# Nanobody side chains against an acidic face of taurine dioxygenase

An aspartate at the end of a helix was the most distinctive residue of this site on the target, taurine dioxygenase. The starting nanobody gathered much of its CDR3 loop around it.

Target sequence: MLFNDSEYVAEFCEAGVTSFNEFIENYCTHLLDRNMADLRKAGHKIKPGAQMMGADEVVDEYERAKILLNDNAGDEELEESVNKMSDICSTIKKELTHLADAQT

Starting nanobody: QLQLVESGGGLVQAGGSMRLSCAASGTISKYIMGWHRQAPGKQRELVARIIKRFAFYDDSVKGRFTISRDNTKNTVYLQMNSLKVEDTAVYYCAARPLRGGNSTDEYDYWGQGTQVTVSS

Modelled complex:
Amino acid sequence: MLFNDSEYVAEFCEAGVTSFNEFIENYCTHLLDRNMADLRKAGHKIKPGAQMMGADEVVDEYERAKILLNDNAGDEELEESVNKMSDICSTIKKELTHLADAQT
Amino acid sequence: QLQLVESGGGLVQAGGSMRLSCAASGTISKYIMGWHRQAPGKQRELVARIIKRFAFYDDSVKGRFTISRDNTKNTVYLQMNSLKVEDTAVYYCAARPLRGGNSTDEYDYWGQGTQVTVSS
């Protein structure tokens, strides 16, 4: 079924919230597992959406996390990156939820 | 060989609260711990997981359920508030180690399950 513009925007925003929820869980799992390959898969999946919304902080912290793994950073630094990414993603999800709610 | 034993399930009215416990036979500090559930006729689904101090939840329980762990007691908890009839399921505790490089999301160890029944 085709949506009008208002319903399309709301559905798009809700899908975005789902995508960032999935991303932060995968980010946490793979970074703390020190799994570069799957971390990159998660990063590649979220980048287009993040760039579209101008959420450069997501991409910047993701790139820093890869450096942390390459440098064999300690667990505390990895957990700090997870905290920072969680805060970034929380802000983005709040903005998407607000935009979706404004369509009704 | 990590063994997991769930307890705390039972019958509760909708809107009520219940806490599940999962006692592990060994040290859990380097494991990802999770709660899954399976309703009759449905596939088993992830409810919550905890990695170090970071907790993640399925959307259907977010804001109502809290996963926590006590490494000194080798125990994981699931606090369930504002329970709904659709939360009725067998709840399973699961564990997998942090794998340090290559990993799967598969859980290596599972408990026997505990029944949670939410009546209207």

All structures, and every gain, loss or tie in binding, were computed rather than measured. Numbering runs sequentially along each chain, without an antibody scheme, and residues belong to the binder unless marked as the target's.

That aspartate, target D33, formed a salt bridge with R96, lay against L98 and hydrogen bonded with the CDR3 backbone. CDR2 covered the neighbouring helices. I51, F54 and F56 gathered around target C28 and L32, R49 paired with target E25, and K52 and R53 faced the acidic patch of target D75 and E79.

## The CDR2 tip and the flanks of CDR3 and CDR1

Applied to the starting binder, R53S was predicted to benefit binding. Arginine had formed a salt bridge with target E79, whereas serine made no lasting contact, so the contacts did not explain the gain. This variant became the current lead.

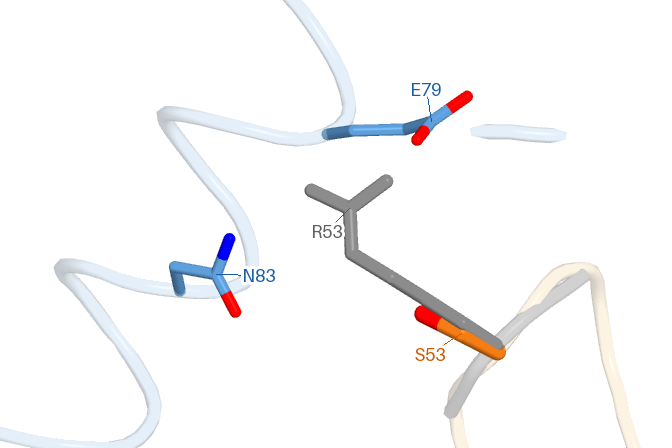
R53S near target E79 and N83, with the old side chain gray, the new one orange and target residues blue. Throughout, dashed lines are the polar contacts of just the one model drawn; the text follows the consensus of the predictions, so the two can differ.

With N102G applied, predicted binding was greatly reduced. This CDR3 asparagine had grazed target N35. Glycine grazed target D38 instead, and K52 stopped packing against target E79. Glycine may have loosened the loop in this particular sequence, and the lead was kept.

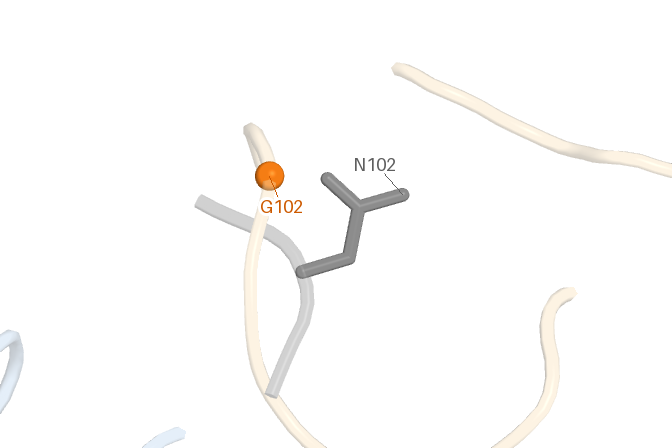
N102G, with the old binder laid onto the new pose.

Together, S53R, N102G and T104S were likely detrimental to binding relative to the current lead. R53 recovered its salt bridge to target E79, G102 brushed target N35 and D38, and neither residue at 104 held a contact. No single substitution could be blamed, and the set was dropped.

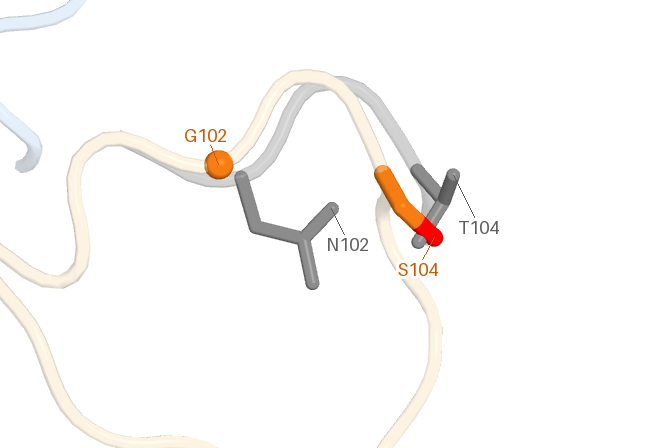
The N102G and T104S substitutions.

The variant Y31S had lower predicted affinity than the current lead and was set aside. Neither side chain at this CDR1 position steadily touched the target, and the G101 backbone even gained a hydrogen bond to target N35, leaving the loss unexplained.

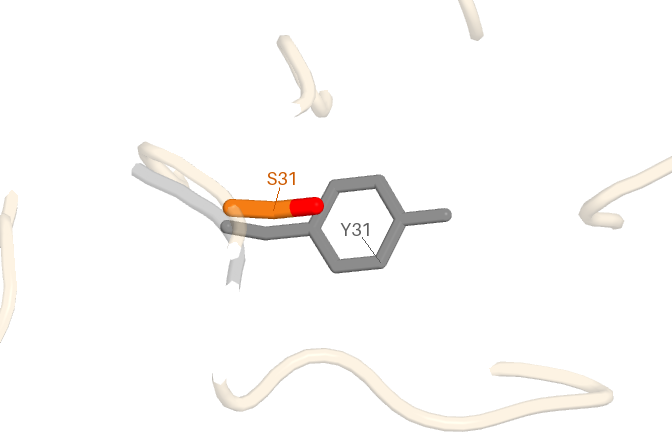
The Y31S substitution.

Applied together, Y31S, S53R and N102G were predicted to benefit binding. S31 stayed off the target, R53 regained target E79, and G102 lightly met target N35 and D38. Elsewhere, G101 gained a backbone hydrogen bond to target D33 and T104 settled against target T29, while I51 lost its packing on target C28.

Each of the three residues had been unfavorable in a single comparison, which suggested that their effects depended on one another, perhaps through the seating of CDR3. All three entered the new lead.

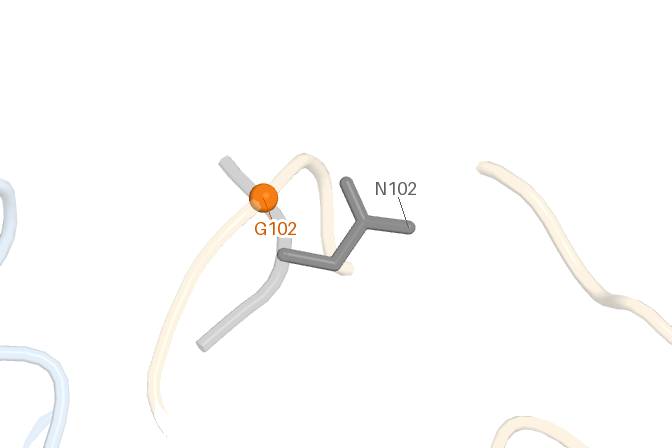
N102G within the triple variant.

With I32Q applied, binding was presumably much weaker. Both side chains at this CDR1 position only skimmed target T29, but T104 lost its packing there. Isoleucine may have supported CDR3 in a way that polar glutamine could not, and it was retained.

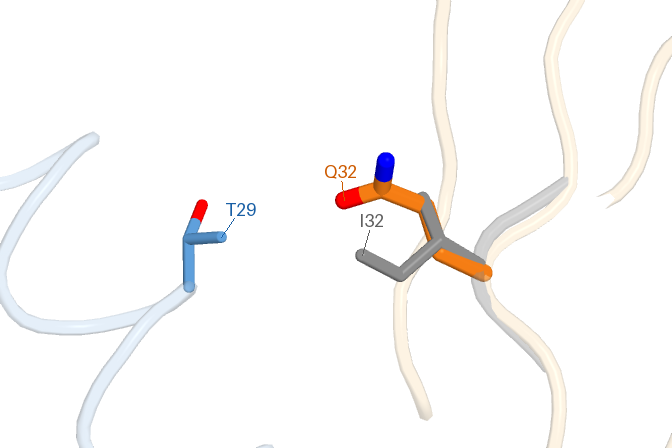
I32Q beside target T29.

## Around the target's aspartate and glutamates

L98Y was likely detrimental to binding relative to the current lead. Leucine had rested against target D33, whereas tyrosine made only glancing contact with target L32 and D33. The larger ring probably fitted less well, despite new packing between K52 and target D75. Leucine stayed.

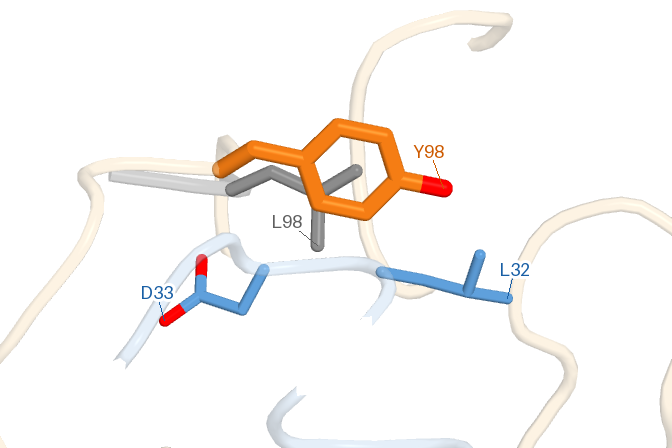
L98Y beside target L32 and D33.

The variant R53T roughly matched the current lead in predicted affinity and was not carried forward. Threonine gave up both the packing and the salt bridge with target E79. Exposed ion pairs often contribute little because water competes for the charges, which may have applied here.

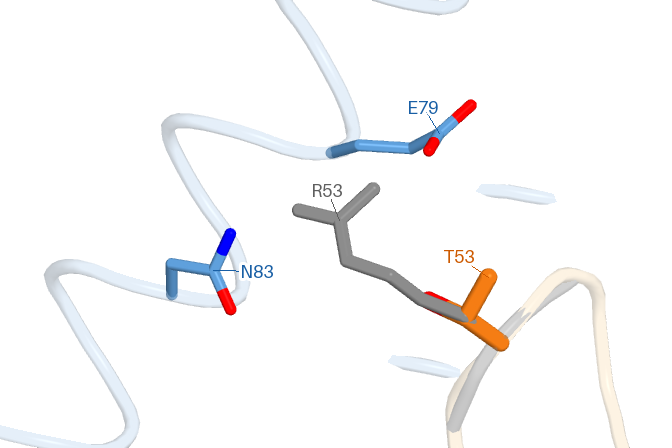
R53T near target E79 and N83.

Applied as a set, I51R, R53A and R96Y were predicted to harm binding severely. The variant could not be placed reliably on the target, so its contacts were unknown. In the lead, which was kept, I51 lay against target T29 and L32, while R53 and R96 paired with target E79 and D33. Burying a charge at 51 or removing one at 96 were plausible causes, but neither was isolated.

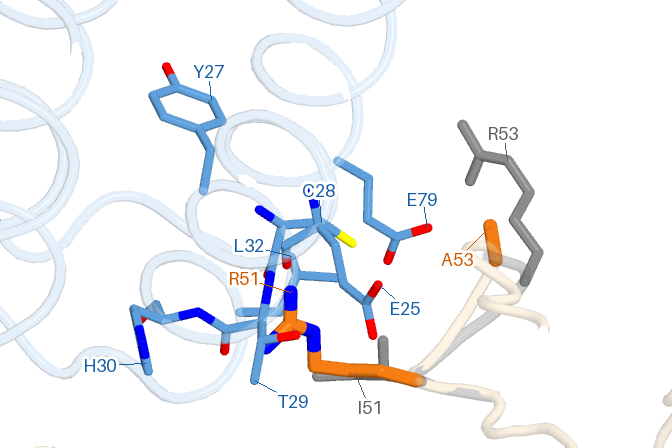
I51R and R53A laid onto the earlier pose, near target residues including C28, T29, L32 and E79.

With R96F, G100T and G102N applied, expected binding fell sharply, and the lead stood. Again no dependable binding arrangement emerged. The set removed the charge facing target D33 and replaced two glycines, one of which, G100, had hydrogen bonded to that aspartate through its backbone. Branched threonine may have distorted the loop, although the effects could not be separated.

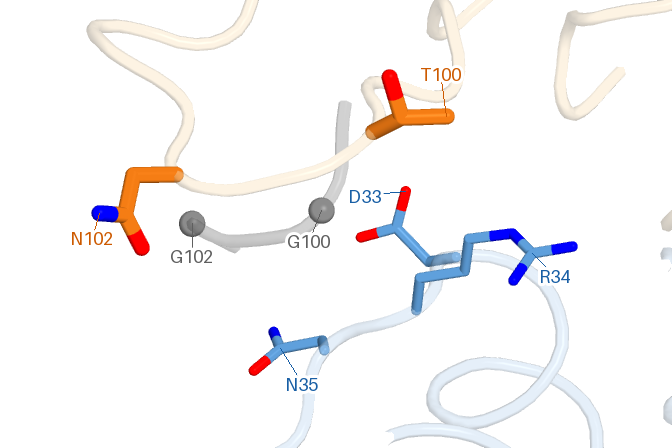
G100T and G102N laid onto the earlier pose, beside target D33, R34 and N35.

R49K was likely beneficial for binding relative to the current lead. Lysine preserved arginine's salt bridge with target E25 and hydrogen bond to target T29, and added packing against that glutamate. The G102 backbone also gained a hydrogen bond to target N35, and T104 reached target H30. The slimmer cation perhaps allowed a closer fit, and this variant became the lead.

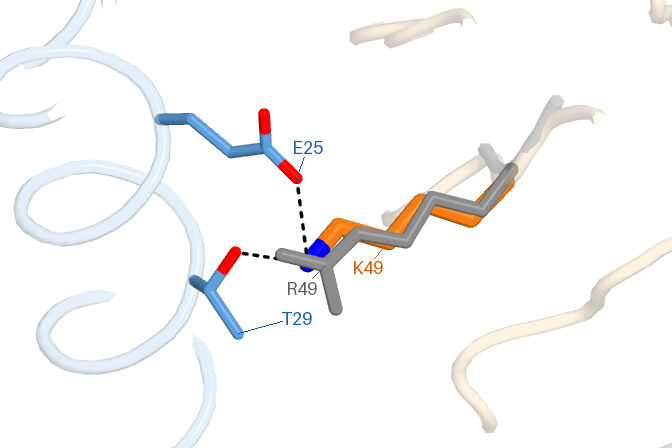
R49K beside target E25 and T29.

## The CDR2 aromatics and their rim

The variant combining F56S, L98G and G100N had far lower predicted affinity and was discarded. It found no convincing position on the target. F56 had covered target E25 and C28, while L98 and G100 had engaged target D33, so both parts of the interface were probably disturbed at once.

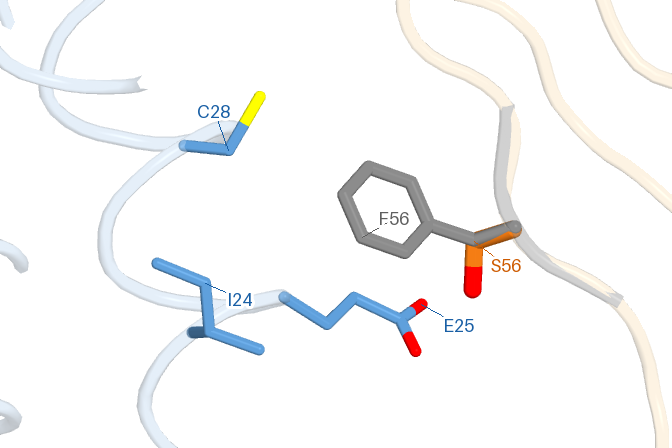
F56S laid onto the earlier pose, near target I24, E25 and C28.

Applied to the current lead, K52A was predicted to be neutral for binding. Alanine still lay against target E79 but lost the packing on target L32 and the salt bridge to target D75. Those contacts thus seemed dispensable, though the lead kept its lysine.

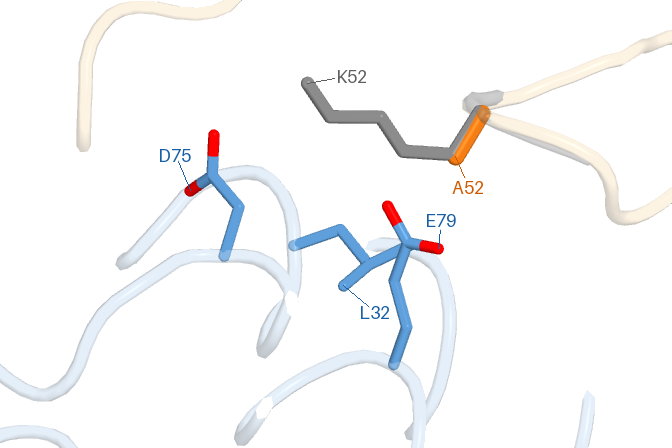
K52A with target L32, D75 and E79.

With R53S, F54Y and F56I applied, binding was presumably far weaker. S53 lost the salt bridge to target E79. Y54 stayed on target C28, L32 and V82 and hydrogen bonded to target N83, but left target E79. I56 lost target C28, and K49 lost its hold on target E25 and T29. Since position 53 had tolerated serine before, the aromatic substitutions were the likelier causes. None of the three was kept.

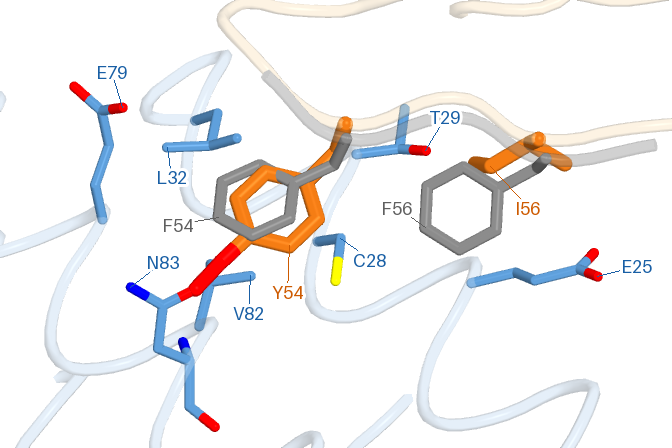
F54Y and F56I among target E25, C28, T29, L32, E79, V82 and N83.

F54W was likely neutral for binding relative to the current lead. Tryptophan covered target C28, L32, E79 and V82 as phenylalanine had, missing only target N83. This largely nonpolar patch apparently had room for a bigger ring without rewarding it, and phenylalanine stayed.

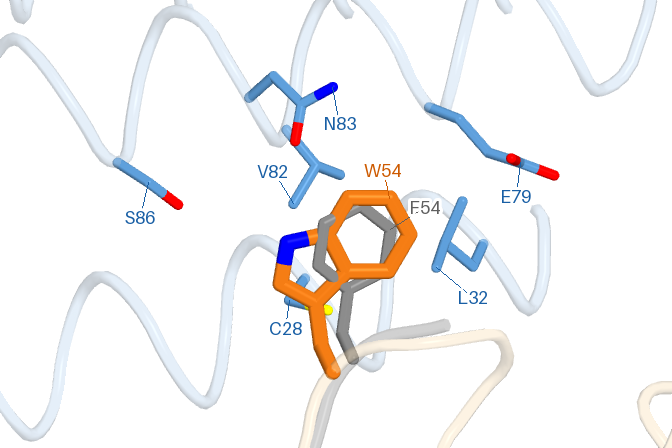
F54W among target C28, L32, E79, V82, N83 and S86.

The variant R53E had about the same predicted affinity as the current lead, which was retained. Glutamate lost the salt bridge to target E79 and made no persistent contact. Tolerance of a reversed charge reinforced the inference that this pairing mattered little.

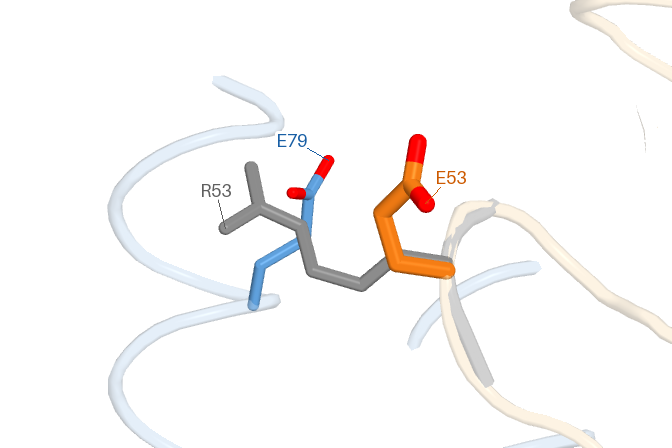
R53E near target E79.

Applied together, K30N, F56S and G101K were predicted to be strongly detrimental to binding. N30 lost a faint contact with target D75, S56 no longer reached target C28, and the backbone hydrogen bond at 101 moved from target D33 to target N35. K49 also lost its packing and salt bridge with target E25, and K52 its packing on target E79. F56 may have helped to seat K49, but it was never changed alone. The set was rejected.

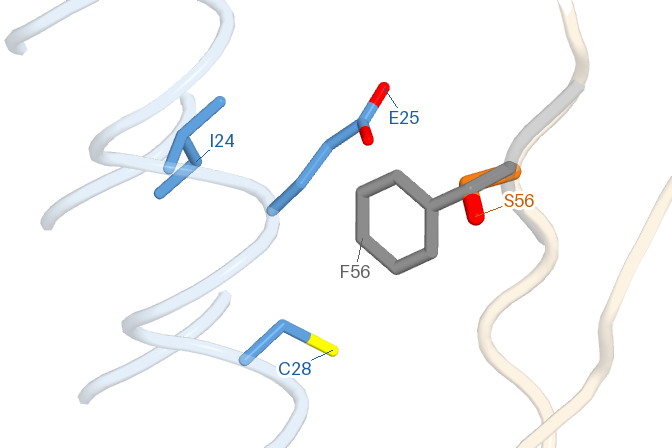
F56S near target I24, E25 and C28.

## The whole interface

The best design overall differed from the start by Y31S, R49K and N102G, and its predicted binding was far better.

Final nanobody: QLQLVESGGGLVQAGGSMRLSCAASGTISKSIMGWHRQAPGKQRELVAKIIKRFAFYDDSVKGRFTISRDNTKNTVYLQMNSLKVEDTAVYYCAARPLRGGGSTDEYDYWGQGTQVTVSS

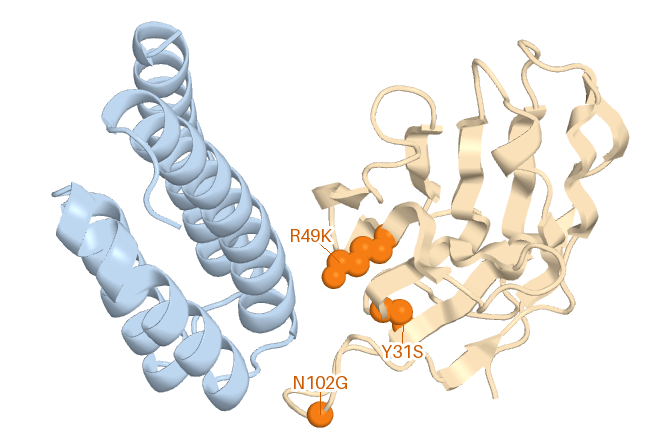
The final complex, with the target pale blue, the binder pale orange and side chains that differ from the start as orange spheres.

The predictions favored a nonpolar CDR2 centre over target C28 and L32, built from I51, phenylalanine or tryptophan at 54, and F56. Beside it, they preferred lysine to arginine at 49, facing target E25. Around target D33, the favored designs kept a positive R96, a leucine at 98 and a glycine-rich loop offering backbone hydrogen bonds. Support for I51, F56, R96, G100 and G101 came only from contacts and combined substitutions, and S31 and G102 helped only together, alongside R53.

The salt bridges at 52 and 53 appeared individually optional. The predictions argued against glutamine in place of I32, tyrosine at 98, and combinations that removed the ring at 56 or disrupted the loop around target D33.